# Design review: a minibinder for a Sphingobium Rieske domain

The target is the Rieske domain of N,N-dimethyl phenylurea N-demethylase subunit alpha from Sphingobium sp.: WVFVAHETEIPKSGDFVLRKVGLDQVIVTRSAGGAINVLLNHCRHRGTEVCHEDSGNTTHFKCPYHGWIYKNDGDFVGAPAMREAYGGRLDSKKNGLLRAPQVESYHGFIFT

The starting design is a 64-residue minibinder: QNSPRSSAMTIYHLRQAIRHYERLLRFERDKLSRRTIRNIQNILVVARRMLREAQREYRREQNQ

Here is the predicted structure of the unmutated complex.
Amino acid sequence: WVFVAHETEIPKSGDFVLRKVGLDQVIVTRSAGGAINVLLNHCRHRGTEVCHEDSGNTTHFKCPYHGWIYKNDGDFVGAPAMREAYGGRLDSKKNGLLRAPQVESYHGFIFT
Amino acid sequence: QNSPRSSAMTIYHLRQAIRHYERLLRFERDKLSRRTIRNIQNILVVARRMLREAQREYRREQNQ
């Protein structure tokens, strides 16, 4: 288990913080319904960072390279050229940000 | 997660958390609101209490 954040740093829906876990950077988010998510800060398209602020509040992250858009729970939403280039064929479930498989909170301390 | 968490691992992770927040108060206080400072201080109170309990448990394990 690795400490990443405290719940009071992300008290509201949309709140996020950036943290390092080893060599990786993760986004710790509070999404709709109050869920806590730990997401790898790498776009699935080209591996570019999708979050560039140390903290904030947002419902979506946008990759600056080709505009791939992700919800703050990690799900892929779309890309600017998706209808034109792919005919809407990209699977949102398979193209989301990578998620930590286990996230636990203990006295407000979030571990992954 | 089904593995027993040792008191040594709990101590390690709590020390990392405490160090993170102490650095914020020491080096970045000017960038923090009064509400954020109070929140960090409360986080530290809880973390330090948990650390003391984990350290007591570790000593009991060594005396067994």

The site centers on target strands bearing the aromatic residues Phe3, Tyr106, Phe109 and Phe111, with Trp1 on an adjoining loop. Its polar residues include His6, Thr8, Glu9, Arg19 and Glu104. The binder meets it with two helices, preceded by an N-terminal loop. All structures and binding effects described here are computed predictions, not laboratory measurements.

## p.Gln1Leu, p.His20Glu, p.Val46Arg and p.Met50Ser

In the starting design, binder Gln1 grazes target Glu104, and binder His20 hydrogen-bonds to target Arg19. On the second helix, Val46 brushes target Phe109, while Met50 lies against target Tyr106, His107 and Phe109.

This mutant is predicted to weaken binding and is set aside. It cannot be placed reliably on the target. Putting polar side chains against aromatic ones may be costly, but no single change can be blamed.

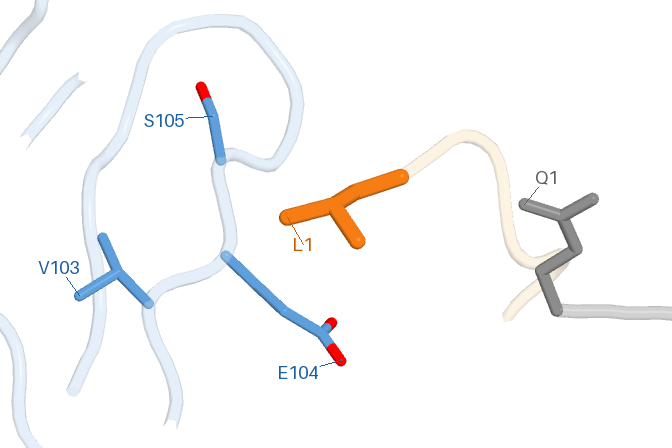
The p.Gln1Leu change near target Val103, Glu104 and Ser105 (blue), with the old side chain gray, the new one orange, and the old binder overlaid on the new pose. Here and below, any dashes link polar atoms that lie close in one sampled model; the description keeps to bonds found in a majority of the models.

## p.Thr10Leu, p.His13Leu, p.Asn39Arg and p.Met50Leu

On the binder's first helix, Thr10 has no steady partner, while His13 touches target Trp1 and Phe111 and hydrogen-bonds to the Trp1 backbone. On the second, Asn39 hydrogen-bonds to target Thr8, and Met50 covers target Tyr106, His107 and Phe109.

The combination is predicted to strengthen binding greatly and becomes the best design so far. Leu10 reaches target Tyr106, and Leu13 trades the hydrogen bond for contact with target Val2. Arg39 rests against target Thr8, and Leu50 keeps methionine's partners. Binder Asn2 and Gln16 gain hydrogen bonds to target Trp1 and Phe3, respectively. Fuller nonpolar coverage of the aromatic surface is a plausible reason, though credit belongs to the set.

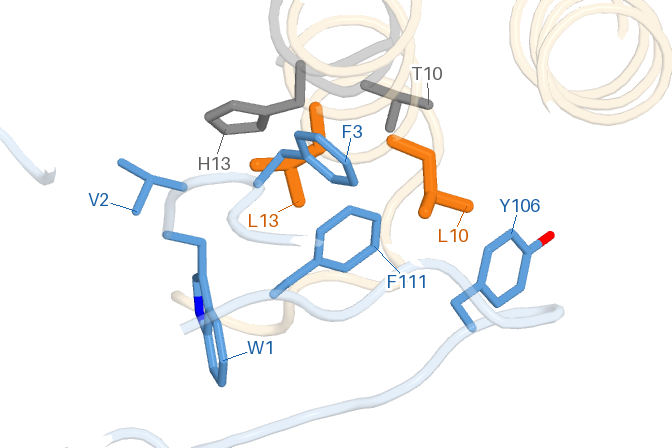
The p.His13Leu and p.Thr10Leu changes with target Trp1, Val2, Phe3, Tyr106 and Phe111.

## p.Pro4Ile

Pro4, in the binder's loop, touches target Trp1 and Glu104. Isoleucine is predicted to be neutral, so proline stays. Ile4 adds target Phe111, while binder Asn2 loses its backbone hydrogen bond to target Trp1. The gains and losses may cancel.

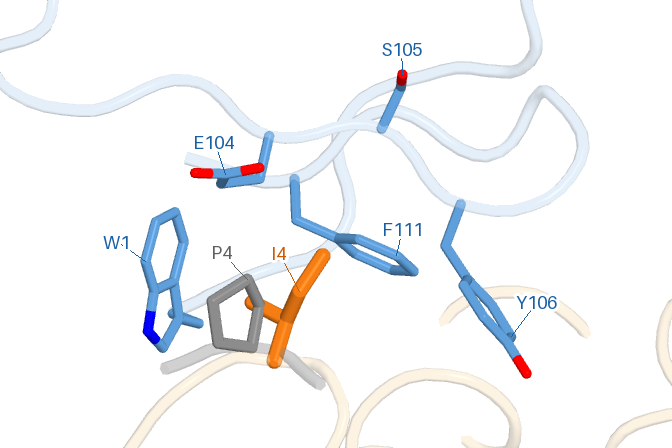
The p.Pro4Ile change beside target Trp1, Glu104 and Phe111.

## p.Arg5Leu, p.Leu13Phe, p.His20Trp and p.Ala47Tyr

Binder Arg5 forms a salt bridge with target Glu104, hydrogen-bonds to the Ser105 backbone and touches Tyr106. Binder Leu13 meets target Trp1, Val2 and Phe111, His20 meets target Phe3 and Arg19, and Ala47 sits against target Phe109.

Together these changes are predicted to be strongly deleterious, and none is kept. No dependable bound arrangement emerges. Three enlarged helix side chains could crowd the interface, but their separate effects are unknown.

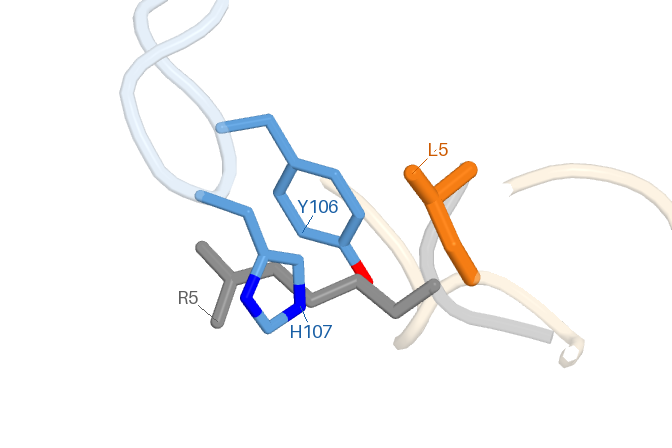
The p.Arg5Leu change near target Tyr106 and His107, with the old binder overlaid on the new pose.

## p.Tyr21Asn

Tyr21, on the binder's first helix, lies against target Phe3 and Glu9 and hydrogen-bonds to Glu9 and the His6 backbone. Asparagine is predicted to destabilize the complex, and tyrosine remains. Asn21 only skims target Phe3, probably being too short to reach the partners that tyrosine's ring and hydroxyl engage together.

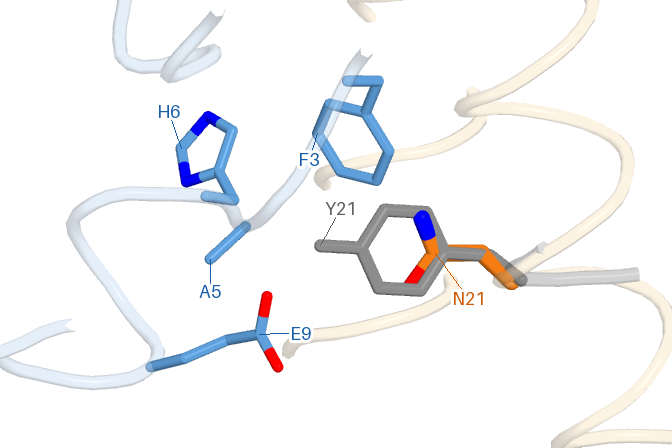
The p.Tyr21Asn change with target Phe3, Ala5, His6 and Glu9.

## p.Ser3Met

Binder Ser3, in the loop, makes only glancing contact with target Trp1. The change is predicted to be harmful and is dropped. Met3 reaches target Trp1, Glu104 and Phe111, but binder Pro4 leaves the first two for target Tyr106. Methionine may be displacing its neighbor more than extending the interface.

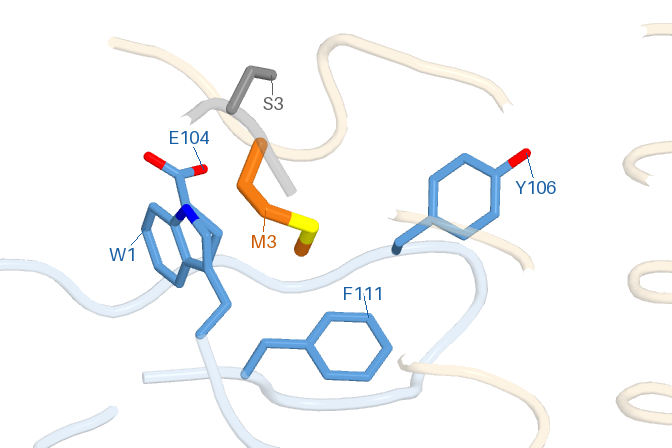
The p.Ser3Met change among target Trp1, Glu104, Tyr106 and Phe111.

## p.Ser3Ile

The same serine, just within reach of target Trp1, becomes a branched residue. This mutant is predicted to weaken binding, so serine stays. Ile3 touches target Tyr106 and makes a backbone hydrogen bond to Glu104, while binder Asn2 and Pro4 lose interactions with target Trp1 and Arg5 loses its salt bridge. The rearrangement may cost more than it returns.

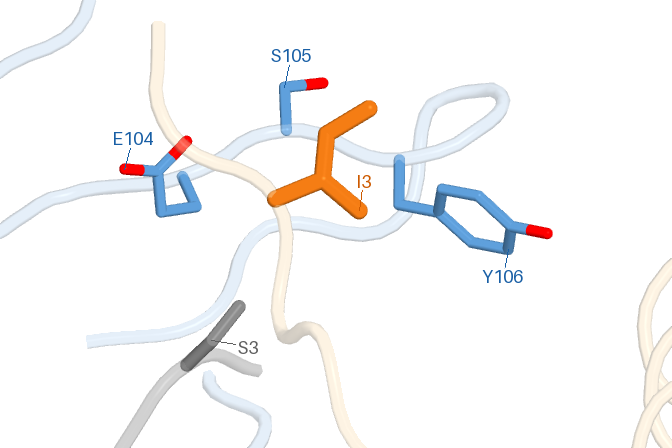
The p.Ser3Ile change near target Glu104, Ser105 and Tyr106, with the old binder overlaid on the new pose.

## p.Pro4Tyr

Tyrosine replaces the binder proline that rests on target Trp1 and Glu104. The change is predicted to be deleterious and is not retained. Tyr4 adds target Tyr106 and Phe111, but binder Arg5 loses its hold on target Glu104, Ser105 and Tyr106. Adjacent loop residues appear to compete for one patch.

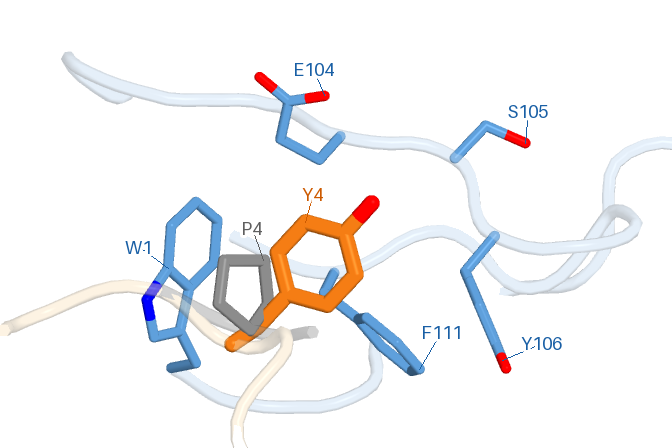
The p.Pro4Tyr change with target Trp1, Glu104, Tyr106 and Phe111.

## p.His20Phe

Binder His20 lies against target Phe3 and Arg19. Phenylalanine is predicted to be harmless but offers no advantage, so histidine stays. Phe20 keeps both partners, suggesting that histidine's polar atoms are dispensable here.

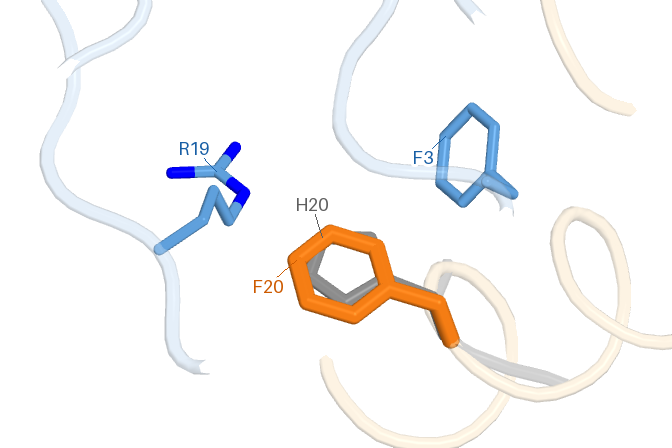
The p.His20Phe change beside target Phe3 and Arg19.

## p.Ser3Leu, p.Pro4Tyr, p.Arg5Gln and p.Arg39Asn

In the binder's loop, Ser3 grazes target Trp1, Pro4 touches target Trp1 and Glu104, and Arg5 engages target Glu104, Ser105 and Tyr106. Binder Arg39 rests on target Thr8.

The mutant is predicted to be neutral, leaving the best design so far unchanged. Leu3 now covers target Trp1, Glu104 and Phe111, and Tyr4 takes over target Ser105 and Tyr106. Gln5 has no steady partner, and Asn39 hydrogen-bonds to target Thr8. Since p.Pro4Tyr alone is predicted to be harmful, its companions apparently compensate.

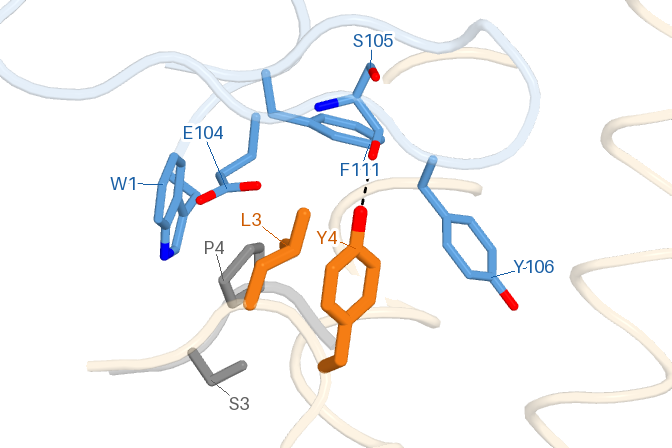
The p.Pro4Tyr and p.Ser3Leu changes near target Trp1, Glu104, Tyr106 and Phe111, with the old binder overlaid on the new pose.

## p.Leu10Met

Binder Leu10 sits against target Tyr106. Methionine is predicted to destabilize the complex and is discarded. Met10 also reaches target Phe111, but binder Asn2 and Arg5 lose hydrogen bonds to the target as others form elsewhere. A more flexible side chain may be costlier to hold in place.

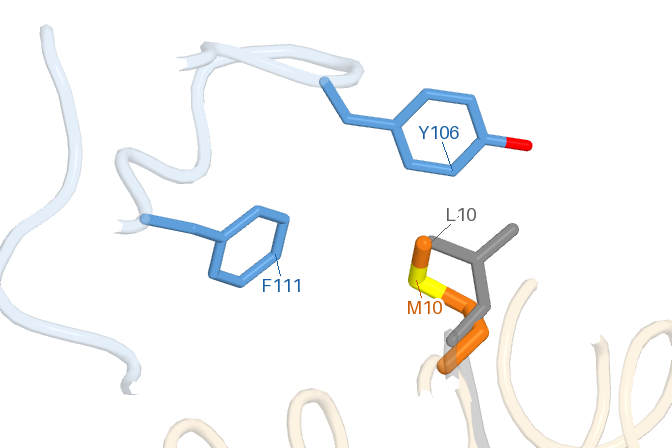
The p.Leu10Met change beside target Tyr106 and Phe111.

## p.Leu10Phe

An aromatic ring replaces the same leucine facing target Tyr106. The effect is predicted to be neutral, and leucine is retained. Phe10 spans target Tyr106, His107 and Phe111, but binder Leu50 loses target Tyr106 and binder His20 loses target Arg19, perhaps offsetting the gain.

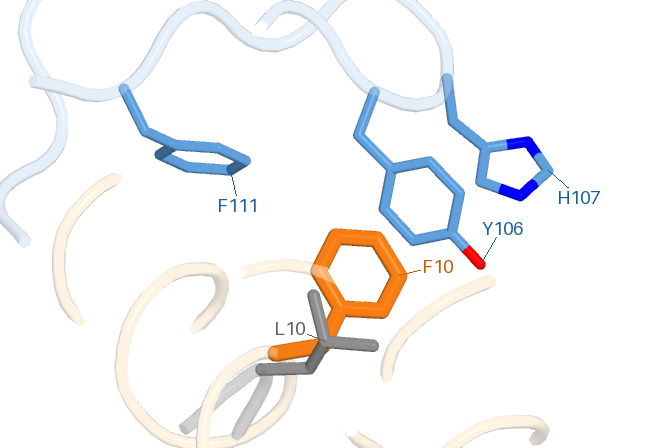
The p.Leu10Phe change with target Tyr106, His107 and Phe111.

## p.Arg39Tyr

Arg39, on the binder's second helix, leans on target Thr8. With tyrosine there, binding is predicted to weaken, so arginine stays. Tyr39 finds no lasting contact. Its rigid ring seems less able than arginine or asparagine to engage this polar spot.

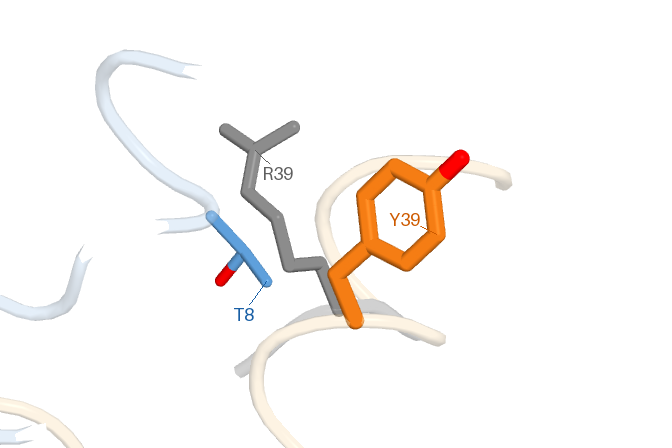
The p.Arg39Tyr change near target Thr8.

## p.Leu10Arg

This change puts a charge where binder Leu10 meets target Tyr106. It is predicted to be harmful and goes no further. Arg10 still touches that tyrosine, but binder Arg5 loses its salt bridge, and both Asn2 and Arg5 lose hydrogen bonds. As with methionine, a long, flexible side chain may unsettle the binder's loop.

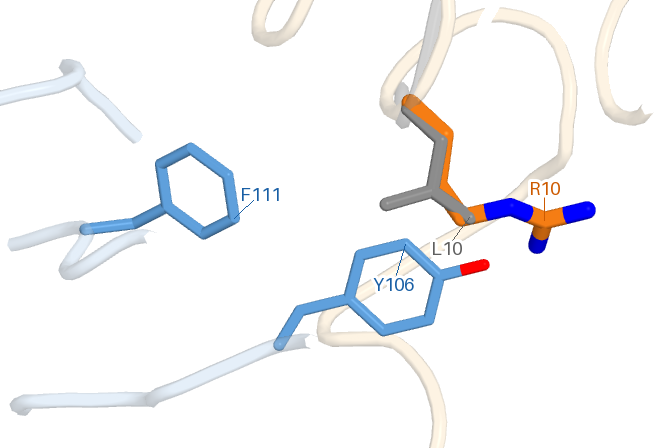
The p.Leu10Arg change beside target Tyr106 and Phe111.

## p.Arg5Phe

Binder Arg5 pairs with the charge of target Glu104, hydrogen-bonds to the Ser105 backbone and touches Tyr106. Phenylalanine is predicted to be beneficial, and this mutant becomes the best design so far. Phe5 settles against target Trp1, Glu104 and Phe111, while binder Ser3 picks up target Tyr106. A ring among aromatic neighbors plausibly outweighs a salt bridge that must compete with water.

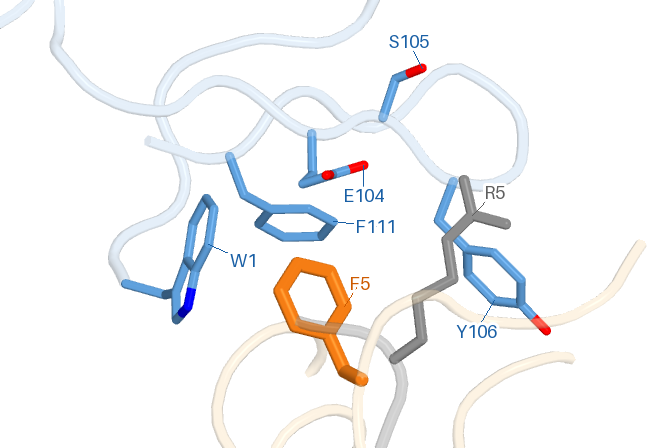
The p.Arg5Phe change among target Trp1, Glu104, Tyr106 and Phe111.

## p.Val46Leu

Val46, on the binder's second helix, contacts target Phe109. Leucine is predicted to stabilize the complex and is carried forward. Leu46 has the same partner, so the contacts alone do not explain the gain, though its extra reach may allow a closer fit.

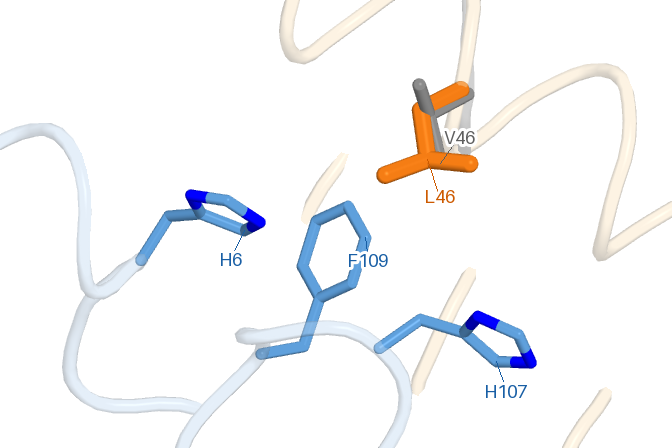
The p.Val46Leu change with target His6, His107 and Phe109.

## p.His20Ile

In the best design so far, binder His20 still touches target Phe3 and Arg19. Isoleucine is predicted to be neutral and is not adopted. Ile20 merely brushes target Phe3, suggesting that this position contributes little or that small shifts elsewhere compensate.

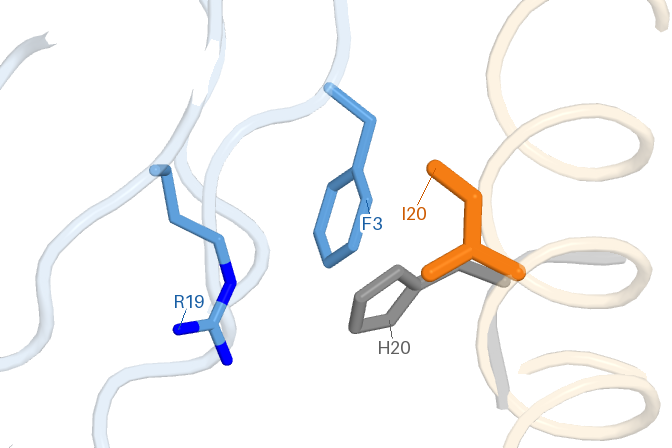
The p.His20Ile change beside target Phe3 and Arg19.

## The resulting design

The best design overall has this sequence: QNSPFSSAMLIYLLRQAIRHYERLLRFERDKLSRRTIRRIQNILVLARRLLREAQREYRREQNQ

It carries p.Arg5Phe, p.Thr10Leu, p.His13Leu, p.Asn39Arg, p.Val46Leu and p.Met50Leu. Together they are predicted to strengthen binding greatly over the start, and the interface is modelled with confidence.

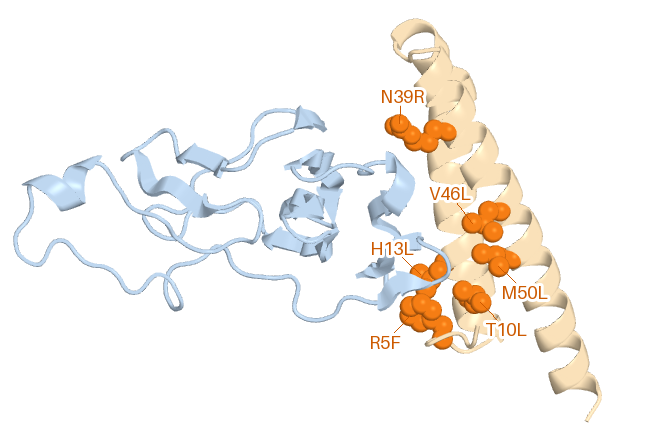
The final complex, with the target pale blue, the binder pale orange and side chains that differ from the start as orange spheres.

## What the target wants from a binder

The predictions favor nonpolar coverage of the target's aromatic surface. Binder Phe5 and Leu13 cover target Trp1 and Phe111, while leucine or phenylalanine at position 10 meets target Tyr106. Binder Ala17, Ile43, Leu46, Ala47 and Leu50 surround target Phe109, with leucine preferred to valine at 46. Support for Leu13 and Leu50 comes only from combined changes.

On the polar side, the predictions favor keeping binder Tyr21 for its hydrogen bonds to target His6 and Glu9. Binder Gln16 bonds to the target Phe3 backbone, and either arginine or asparagine at 39 can engage target Thr8. Binder position 20 accepts histidine, phenylalanine or isoleucine.

They disfavor single binder changes to methionine or isoleucine at 3, tyrosine at 4, methionine or arginine at 10, asparagine at 21 and tyrosine at 39. Polar residues at 46 and 50, and bulky rings at 13, 20 and 47 together, are suspect only as parts of larger sets. In the loop especially, an added contact needs weighing against what its neighbors give up.